# Minibinder mutations against the molybdopterin converting factor small subunit

The target is the small subunit of molybdopterin converting factor from Thermoproteus.

Target sequence: MRVKVRIMAPLYFGLDSVDQIRLELELPEGSTVEDVIDKIDSLYKGFKNKIIKNNKIIDMHDILVNGRSIDFLEGLKTKIKDNDLIIIVSPFGG

Starting binder: SRRERGRRILKQTRELLAEYSEAGKDLTPEDIQQNKAKARRFAKVNPAITRAVRQAKRARSDEELADILAGPSFEAVPIASLLLPPLQ

This is the structural model for those sequences.
Amino acid sequence: MRVKVRIMAPLYFGLDSVDQIRLELELPEGSTVEDVIDKIDSLYKGFKNKIIKNNKIIDMHDILVNGRSIDFLEGLKTKIKDNDLIIIVSPFGG
Amino acid sequence: SRRERGRRILKQTRELLAEYSEAGKDLTPEDIQQNKAKARRFAKVNPAITRAVRQAKRARSDEELADILAGPSFEAVPIASLLLPPLQ
């Protein structure tokens, strides 16, 4: 299945760009938000450590699945679907 | 150039807001209010978000918005875009 990812503050996440990062990722059926994060980390080493600590999203960061924060879903275990839009945000810039 | 960067960021922010609106077309008013409440908490942690909202509200053209986005507030604007009607 394929998902759309938008990373809003890429310099904060250690990604070498001032522009938002726009990705389309292929993932197995049944994948979760955490699997999306792991896939991004495989492309951009160190990304996961910038958004996850102690198996939770770091405070004041967020991940939106089709406009809903994972805080109001199943957190990192939220299942994703084909063509989901995933927005990753931090209140801190690079 | 700096102005060209600001125009690029403005275009990308508007494209994101359109994608967000389409993907979230089934969001309830309560869902939207929860998103806005979280954005306000982000603005409390990072005052640059509040300044970016105020500057963007005063902007009278896309060139003024691009200048704001080319400046030191550009990292704050992605979060603020969930609160800013002028960027929609």

Every structure and every effect on binding described here was computed, not measured.

## Trial 1: Pro78Phe

Pro78Phe gave a better predicted binder than the starting design and became the running best. In the binder's fifth helix, proline had rested against target Met8, whereas phenylalanine also reached target Ile87. The larger ring probably covered this hydrophobic patch more fully, and removing proline may have steadied the helix.

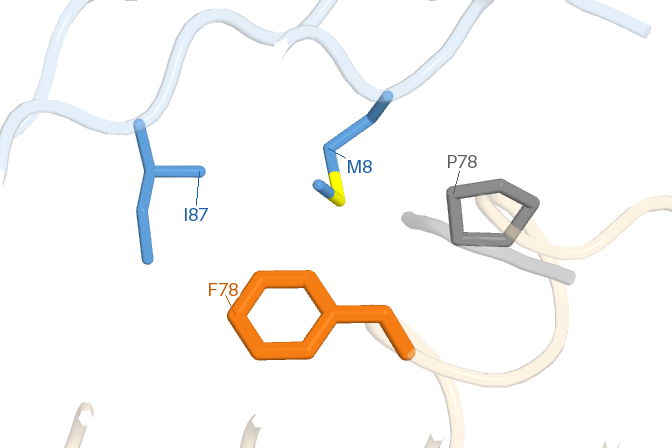
Pro78Phe beside target Met8 and Ile87, with the old side chain in gray, the new one in orange and target residues in blue. In every panel, a dashed line is a polar contact in that particular model; the text goes by what most predictions agree on, which may be fewer bonds.

## Trial 2: Ala23Leu

With Ala23Leu, the design was far less likely to bind, by the model. Alanine in the first helix had fitted against target Asn66 and Leu85, but the mutant could not be placed reliably on the target. The site probably had too little room for leucine.

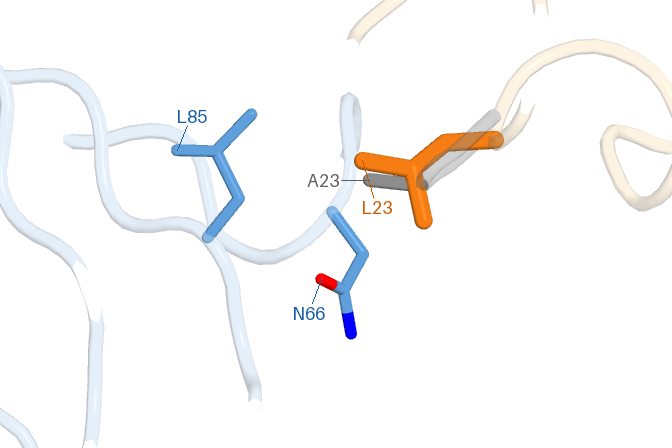
Ala23Leu with target Asn66 and Leu85.

## Trial 3: Gln34Arg/Ala56Ile/Pro85Met

The modelled interface improved with Gln34Arg/Ala56Ile/Pro85Met, and all three mutations were carried forward. Arg34, in the second helix, lay against target Phe72 as glutamine had, a pairing that can favor a cation over an aromatic ring. Binder positions 56 and 85 made no lasting target contact before or after. Elsewhere, binder Arg41 gained a salt bridge to target Asp59. No single mutation could be credited.

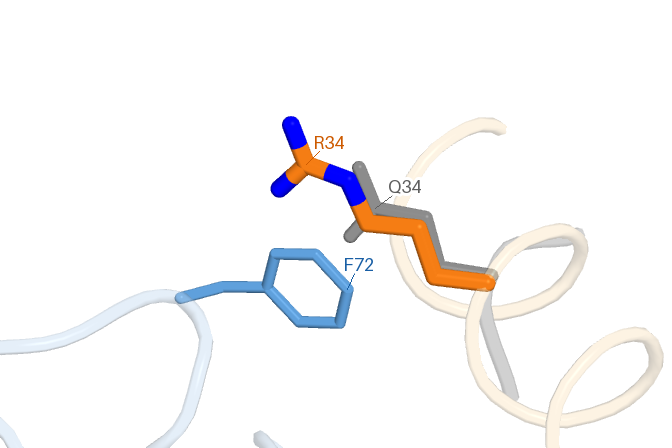
Gln34Arg with target Phe72.

## Trial 4: Asn35His

Asn35His was far inferior to the running best by the score. Both side chains hydrogen-bonded from the second helix to the backbone of target Gly67, so that contact did not explain the drop. The bulkier ring may have disturbed its surroundings, since binder Asp31 no longer packed against target Arg68.

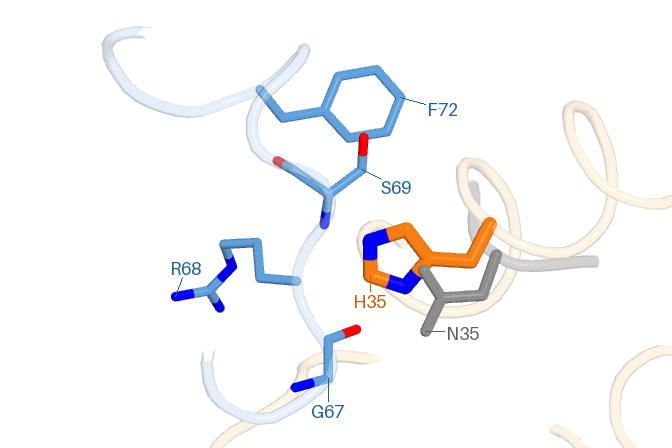
Asn35His with target Gly67, Arg68, Ser69 and Phe72.

## Trial 5: Phe74Leu

Phe74Leu left the design about as likely to bind, by the model, and was not kept. This fifth-helix position still touched target Met8 and Gln20, traded target Asp19 for Val18, and added a backbone hydrogen bond to target Ser17. Neighboring binder Glu75 lost its hold on target Gly93, so gains and losses may have cancelled.

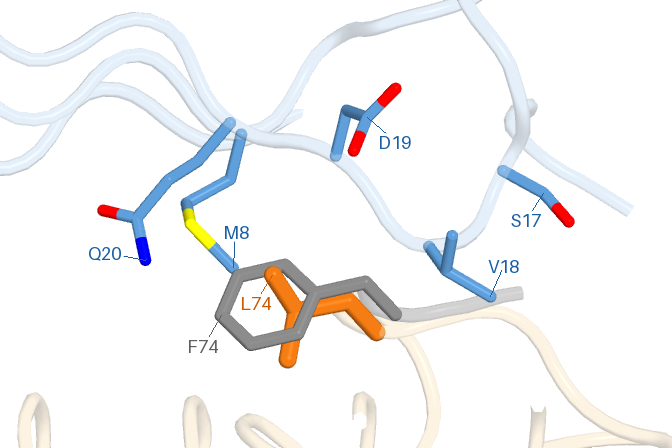
Phe74Leu with target Met8, Ser17, Val18, Asp19 and Gln20.

## Trial 6: Arg8Ile/Gln12His/Lys38Arg

Arg8Ile/Gln12His/Lys38Arg was level with the running best by the score and was set aside. In the first helix, Ile8 gave up the salt bridge to target Asp19, while His12 hydrogen-bonded to that residue, possibly compensating. Arg38 preserved lysine's salt bridges to target Asp62 and Asp71, suggesting that either cation suited this acidic patch.

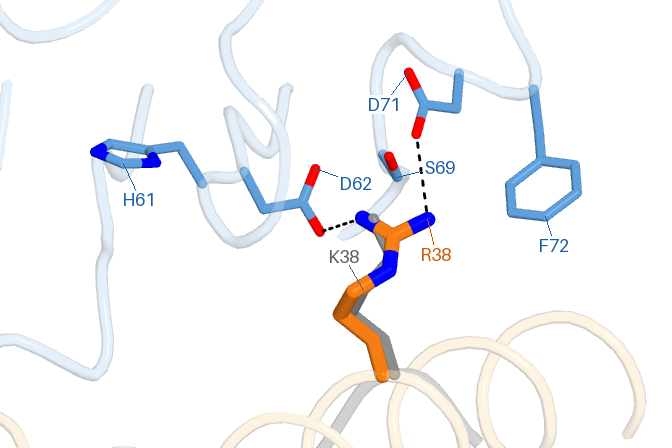
Lys38Arg with target His61, Asp62, Ser69, Asp71 and Phe72.

## Trial 7: Glu19Arg/Leu27Asn/Ile79Val

Glu19Arg/Leu27Asn/Ile79Val produced a much poorer predicted binder, with no dependable bound arrangement. Binder Glu19 had formed salt bridges with target Arg6 and Arg22, so reversing its charge plausibly caused repulsion. However, loop residue Leu27 had packed against target Gly67 and Arg68, and Ile79 had grazed target Ser90, so either of those substitutions could also have contributed.

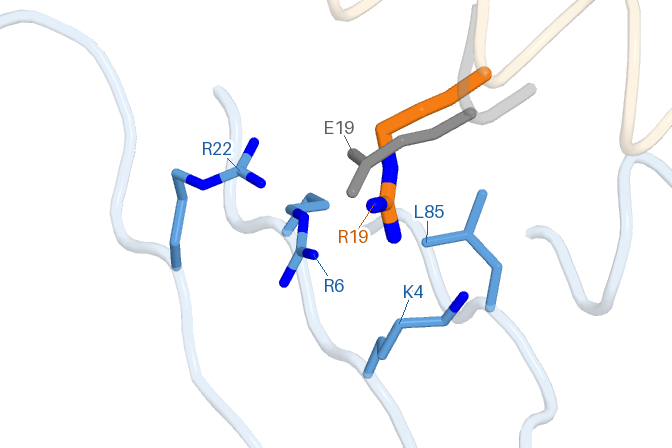
Glu19Arg, with the variant laid onto the earlier design's pose, near target Lys4, Arg6, Arg22 and Leu85.

## Trial 8: Tyr20Phe/Gln55Lys/Phe74Leu

Tyr20Phe/Gln55Lys/Phe74Leu was superior by the score and became the running best. Phe20 kept tyrosine's packing against target Gly67 and Ile87, without a hydroxyl that may have been costly to bury. Position 55 had no stable target contact, and Leu74 touched the same target residues as phenylalanine. Binder Gln12 gained hydrogen bonds to target Asp19 and Gln20. Phe74Leu alone had been neutral, which pointed to the other mutations or to the combination.

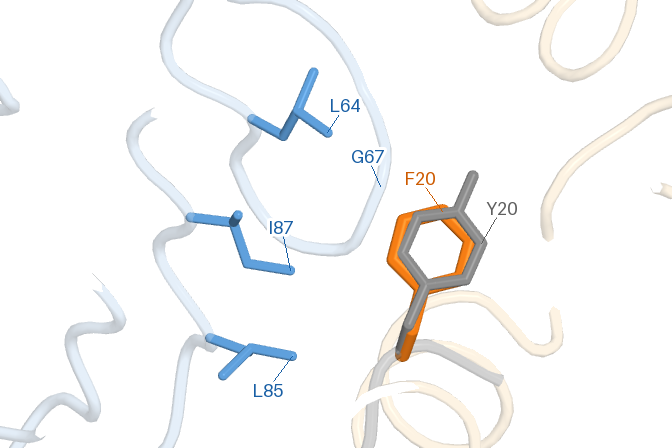
Tyr20Phe with target Leu64, Gly67, Leu85 and Ile87.

## Trial 9: Phe42Trp

Phe42Trp made essentially no difference to predicted binding, and phenylalanine was retained. From the second helix, both rings contacted target Met60, His61, Val89, Ser90 and Pro91. Tryptophan also reached target Asp62, but binder Arg41 lost its contacts with target Asp59 and Met60, perhaps offsetting the extra coverage.

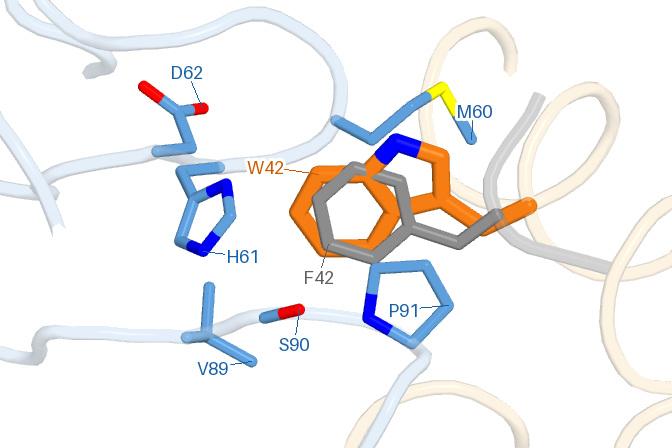
Phe42Trp with target Met60, His61, Asp62, Val89, Ser90 and Pro91.

## Trial 10: Asn46His

Under Asn46His, the modelled interface deteriorated sharply. The loop asparagine had hydrogen-bonded to the backbone of target Pro91, whereas histidine merely leaned against that residue. Because a proline backbone offers only a carbonyl acceptor, a precisely placed donor seems to have mattered here.

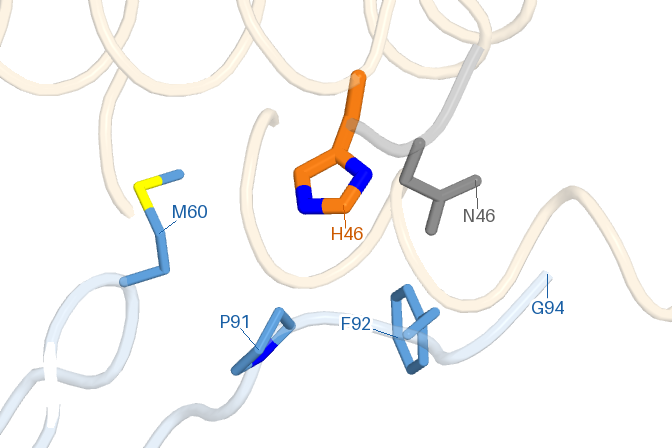
Asn46His with target Met60, Pro91, Phe92 and Gly94.

## Trial 11: Leu69Tyr

Leu69Tyr made the design less likely to bind, by the model. Neither side chain at this fourth-helix position contacted the target consistently. Binder Gln12 lost its hydrogen bonds to target Asp19 and Gln20, hinting at a shift within the binder, but the cause remained unclear.

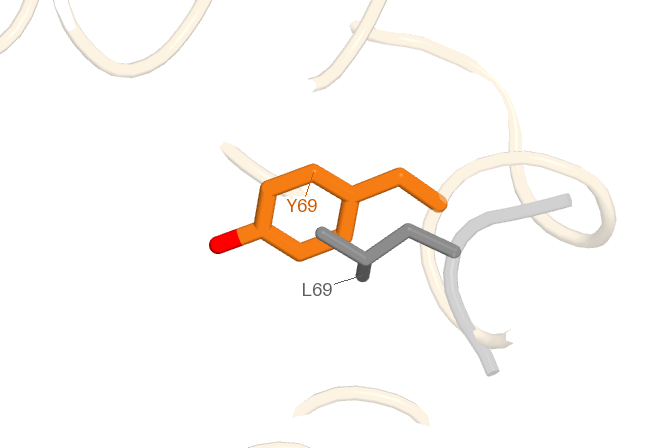
Leu69Tyr, with no target residue close enough to be drawn.

## Trial 12: Arg8Glu/Asp31Asn/Glu75Asp

A poorer predicted binder resulted from Arg8Glu/Asp31Asn/Glu75Asp. Glu8 lost the salt bridge to target Asp19, though binder Arg5 took it up. Asn31 replaced a salt bridge to target Arg68 with a hydrogen bond. The shorter Asp75 still bonded to the backbone of target Gly93 but no longer reached target Val89 or Ser90. Any of these losses could have contributed.

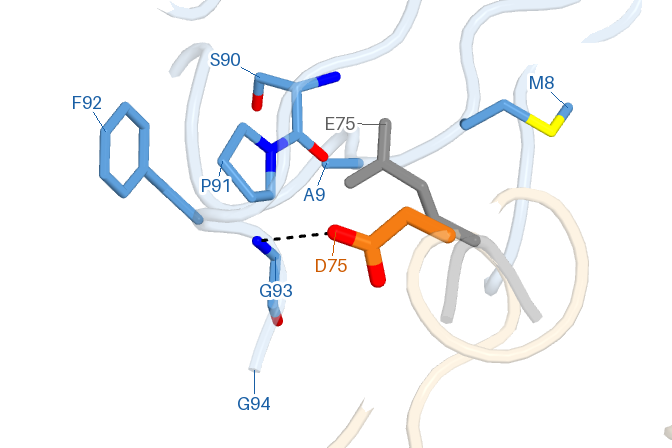
Glu75Asp with target Met8, Ala9, Ser90, Pro91, Phe92, Gly93 and Gly94.

## Trial 13: Phe20Ile/Leu74Glu/Glu75Asn

By the score, Phe20Ile/Leu74Glu/Glu75Asn was inferior to the running best. Ile20 still packed against target Ile87 but lost target Gly67. Glu74 gained hydrogen bonds to target Gln20 while bringing a negative charge close to target Asp19. Asn75 kept the bond to the backbone of target Ser90 but lost that to target Gly93. Repulsion and reduced coverage may together have outweighed the new bonds.

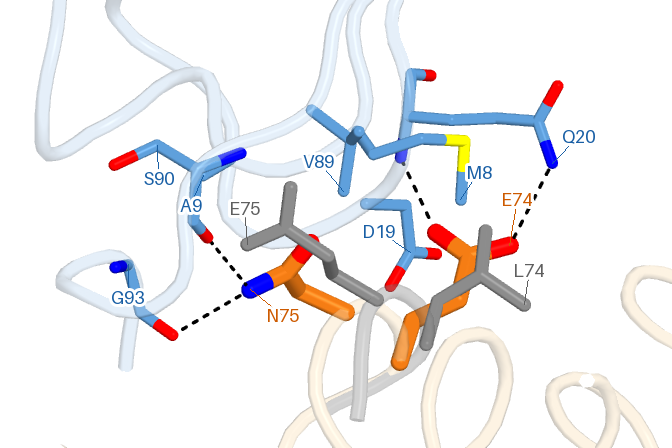
Glu75Asn and Leu74Glu with target Met8, Ala9, Asp19, Gln20, Val89, Ser90 and Gly93.

## Trial 14: Ala23Gly/Leu74His/Glu75Lys

The modelled interface deteriorated with Ala23Gly/Leu74His/Glu75Lys. Gly23 lost target Leu85 and scarcely met target Asn66. His74 left leucine's contacts behind and only brushed target Val18. Lys75 touched target Gly93 but formed none of glutamate's hydrogen bonds, probably because it could not accept them from backbone amides. The individual effects could not be separated.

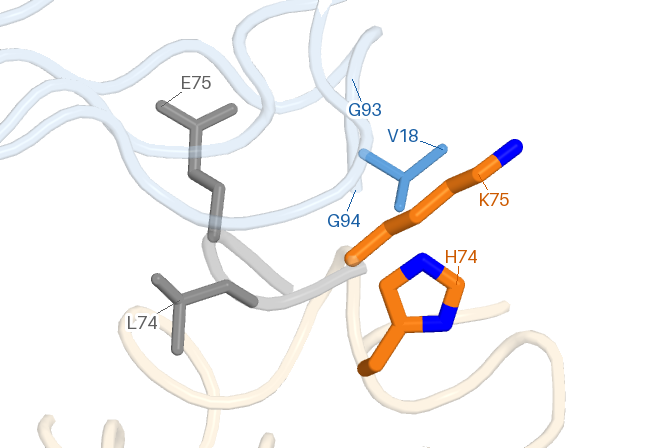
Glu75Lys and Leu74His, with the old binder laid onto the new pose, near target Val18, Gly93 and Gly94.

## Trial 15: Arg8Ser/Lys38Val/Leu74Tyr

Arg8Ser/Lys38Val/Leu74Tyr was much less likely to bind, by the model. Val38 could not form lysine's salt bridges to target Asp62 and Asp71, and Ser8 lost contact with the target. Tyr74 exchanged leucine's packing for a hydrogen bond to the backbone of target Val18. Since losing Arg8 had been tolerated in trial 6, the missing charge at position 38 was a stronger suspect, though it was not tested alone.

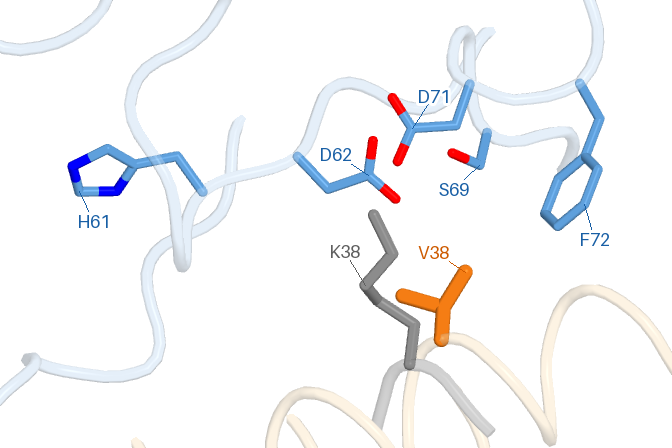
Lys38Val with target His61, Asp62, Ser69, Asp71 and Phe72.

## Trial 16: Ile79Thr

Ile79Thr yielded a far poorer predicted binder. Isoleucine had only skimmed target Ser90, and threonine likewise just grazed target Val89 and Ser90, so direct contacts did not account for the size of the loss. The larger hydrophobic side chain may have helped position the fifth helix, an idea also consistent with the Val79 variant in trial 7.

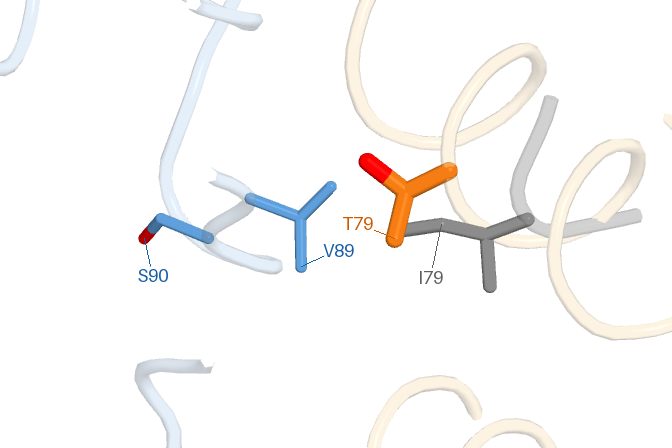
Ile79Thr with target Val89 and Ser90.

## Trial 17: Phe20Asn/Ser21Gly/Arg34Gln

Phe20Asn/Ser21Gly/Arg34Gln was greatly inferior by the score. Asn20 lost target Gly67 and placed a polar amide against target Ile87. Position 21 had no persistent target contact either way, but glycine may have weakened the first helix. Gln34 still lay against target Phe72. Losing the ring at position 20 was a plausible cause, though not an isolated one.

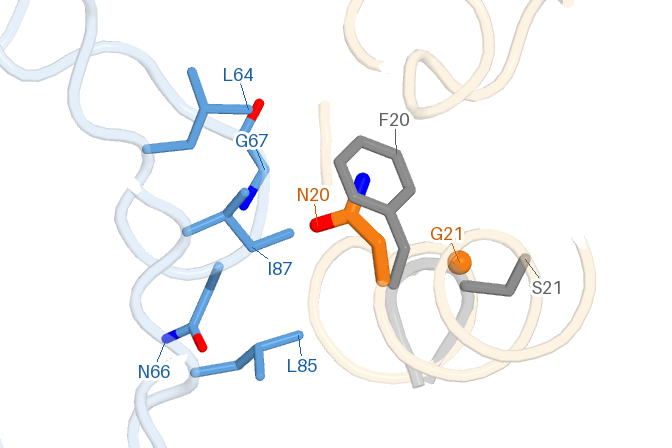
Phe20Asn and Ser21Gly with target Leu64, Asn66, Gly67, Leu85 and Ile87.

## The resulting design

The best design overall came from trial 8 and carried Tyr20Phe/Gln34Arg/Gln55Lys/Ala56Ile/Phe74Leu/Pro78Phe/Pro85Met. It was a far better predicted binder than the starting design, with a confidently modelled interface.

Final binder: SRRERGRRILKQTRELLAEFSEAGKDLTPEDIQRNKAKARRFAKVNPAITRAVRKIKRARSDEELADILAGPSLEAVFIASLLLMPLQ

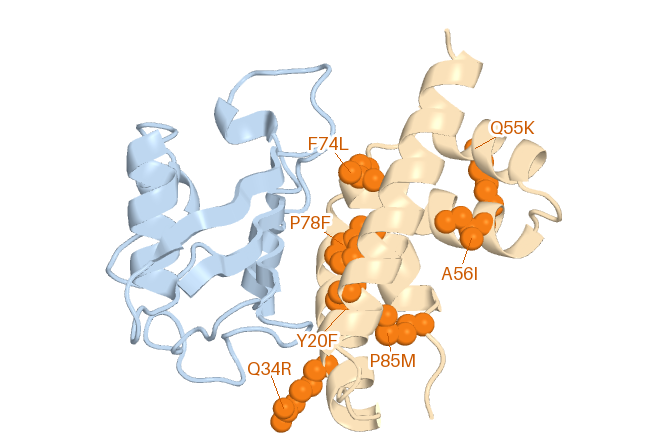
The final complex, with the target in pale blue, the binder in pale orange and side chains that differ from the start as orange spheres.

## What the predictions favor

The predictions favor hydrophobic coverage of the target's strands. Phenylalanine suits binder position 78, against target Leu64, Ile87 and Val89, and position 20, against target Gly67 and Ile87. Position 42 accepts phenylalanine or tryptophan over target Met60 and Pro91, and position 74 accepts leucine or phenylalanine beside target Met8. Position 23 is best left as alanine and position 79 as isoleucine.

Around that core, the model prefers complementary charges: binder Glu19 facing target Arg6 and Arg22, binder Asp31 facing target Arg68, and lysine or arginine at binder position 38 facing target Asp62 and Asp71. It also favors binder Glu75 for reaching the backbone of target Ser90 and Gly93. These preferences rest on combined mutations and are less certain. Single mutations support keeping binder Asn35 and Asn46, which bond to the backbone of target Gly67 and Pro91, respectively.

The predictions argue against bulk at binder position 23, histidine in place of either asparagine, threonine at 79 and, away from the interface, tyrosine at 69. More tentatively, they discourage non-aromatic residues at 20, polar residues at 74, and removing or reversing the charges at 19 and 38.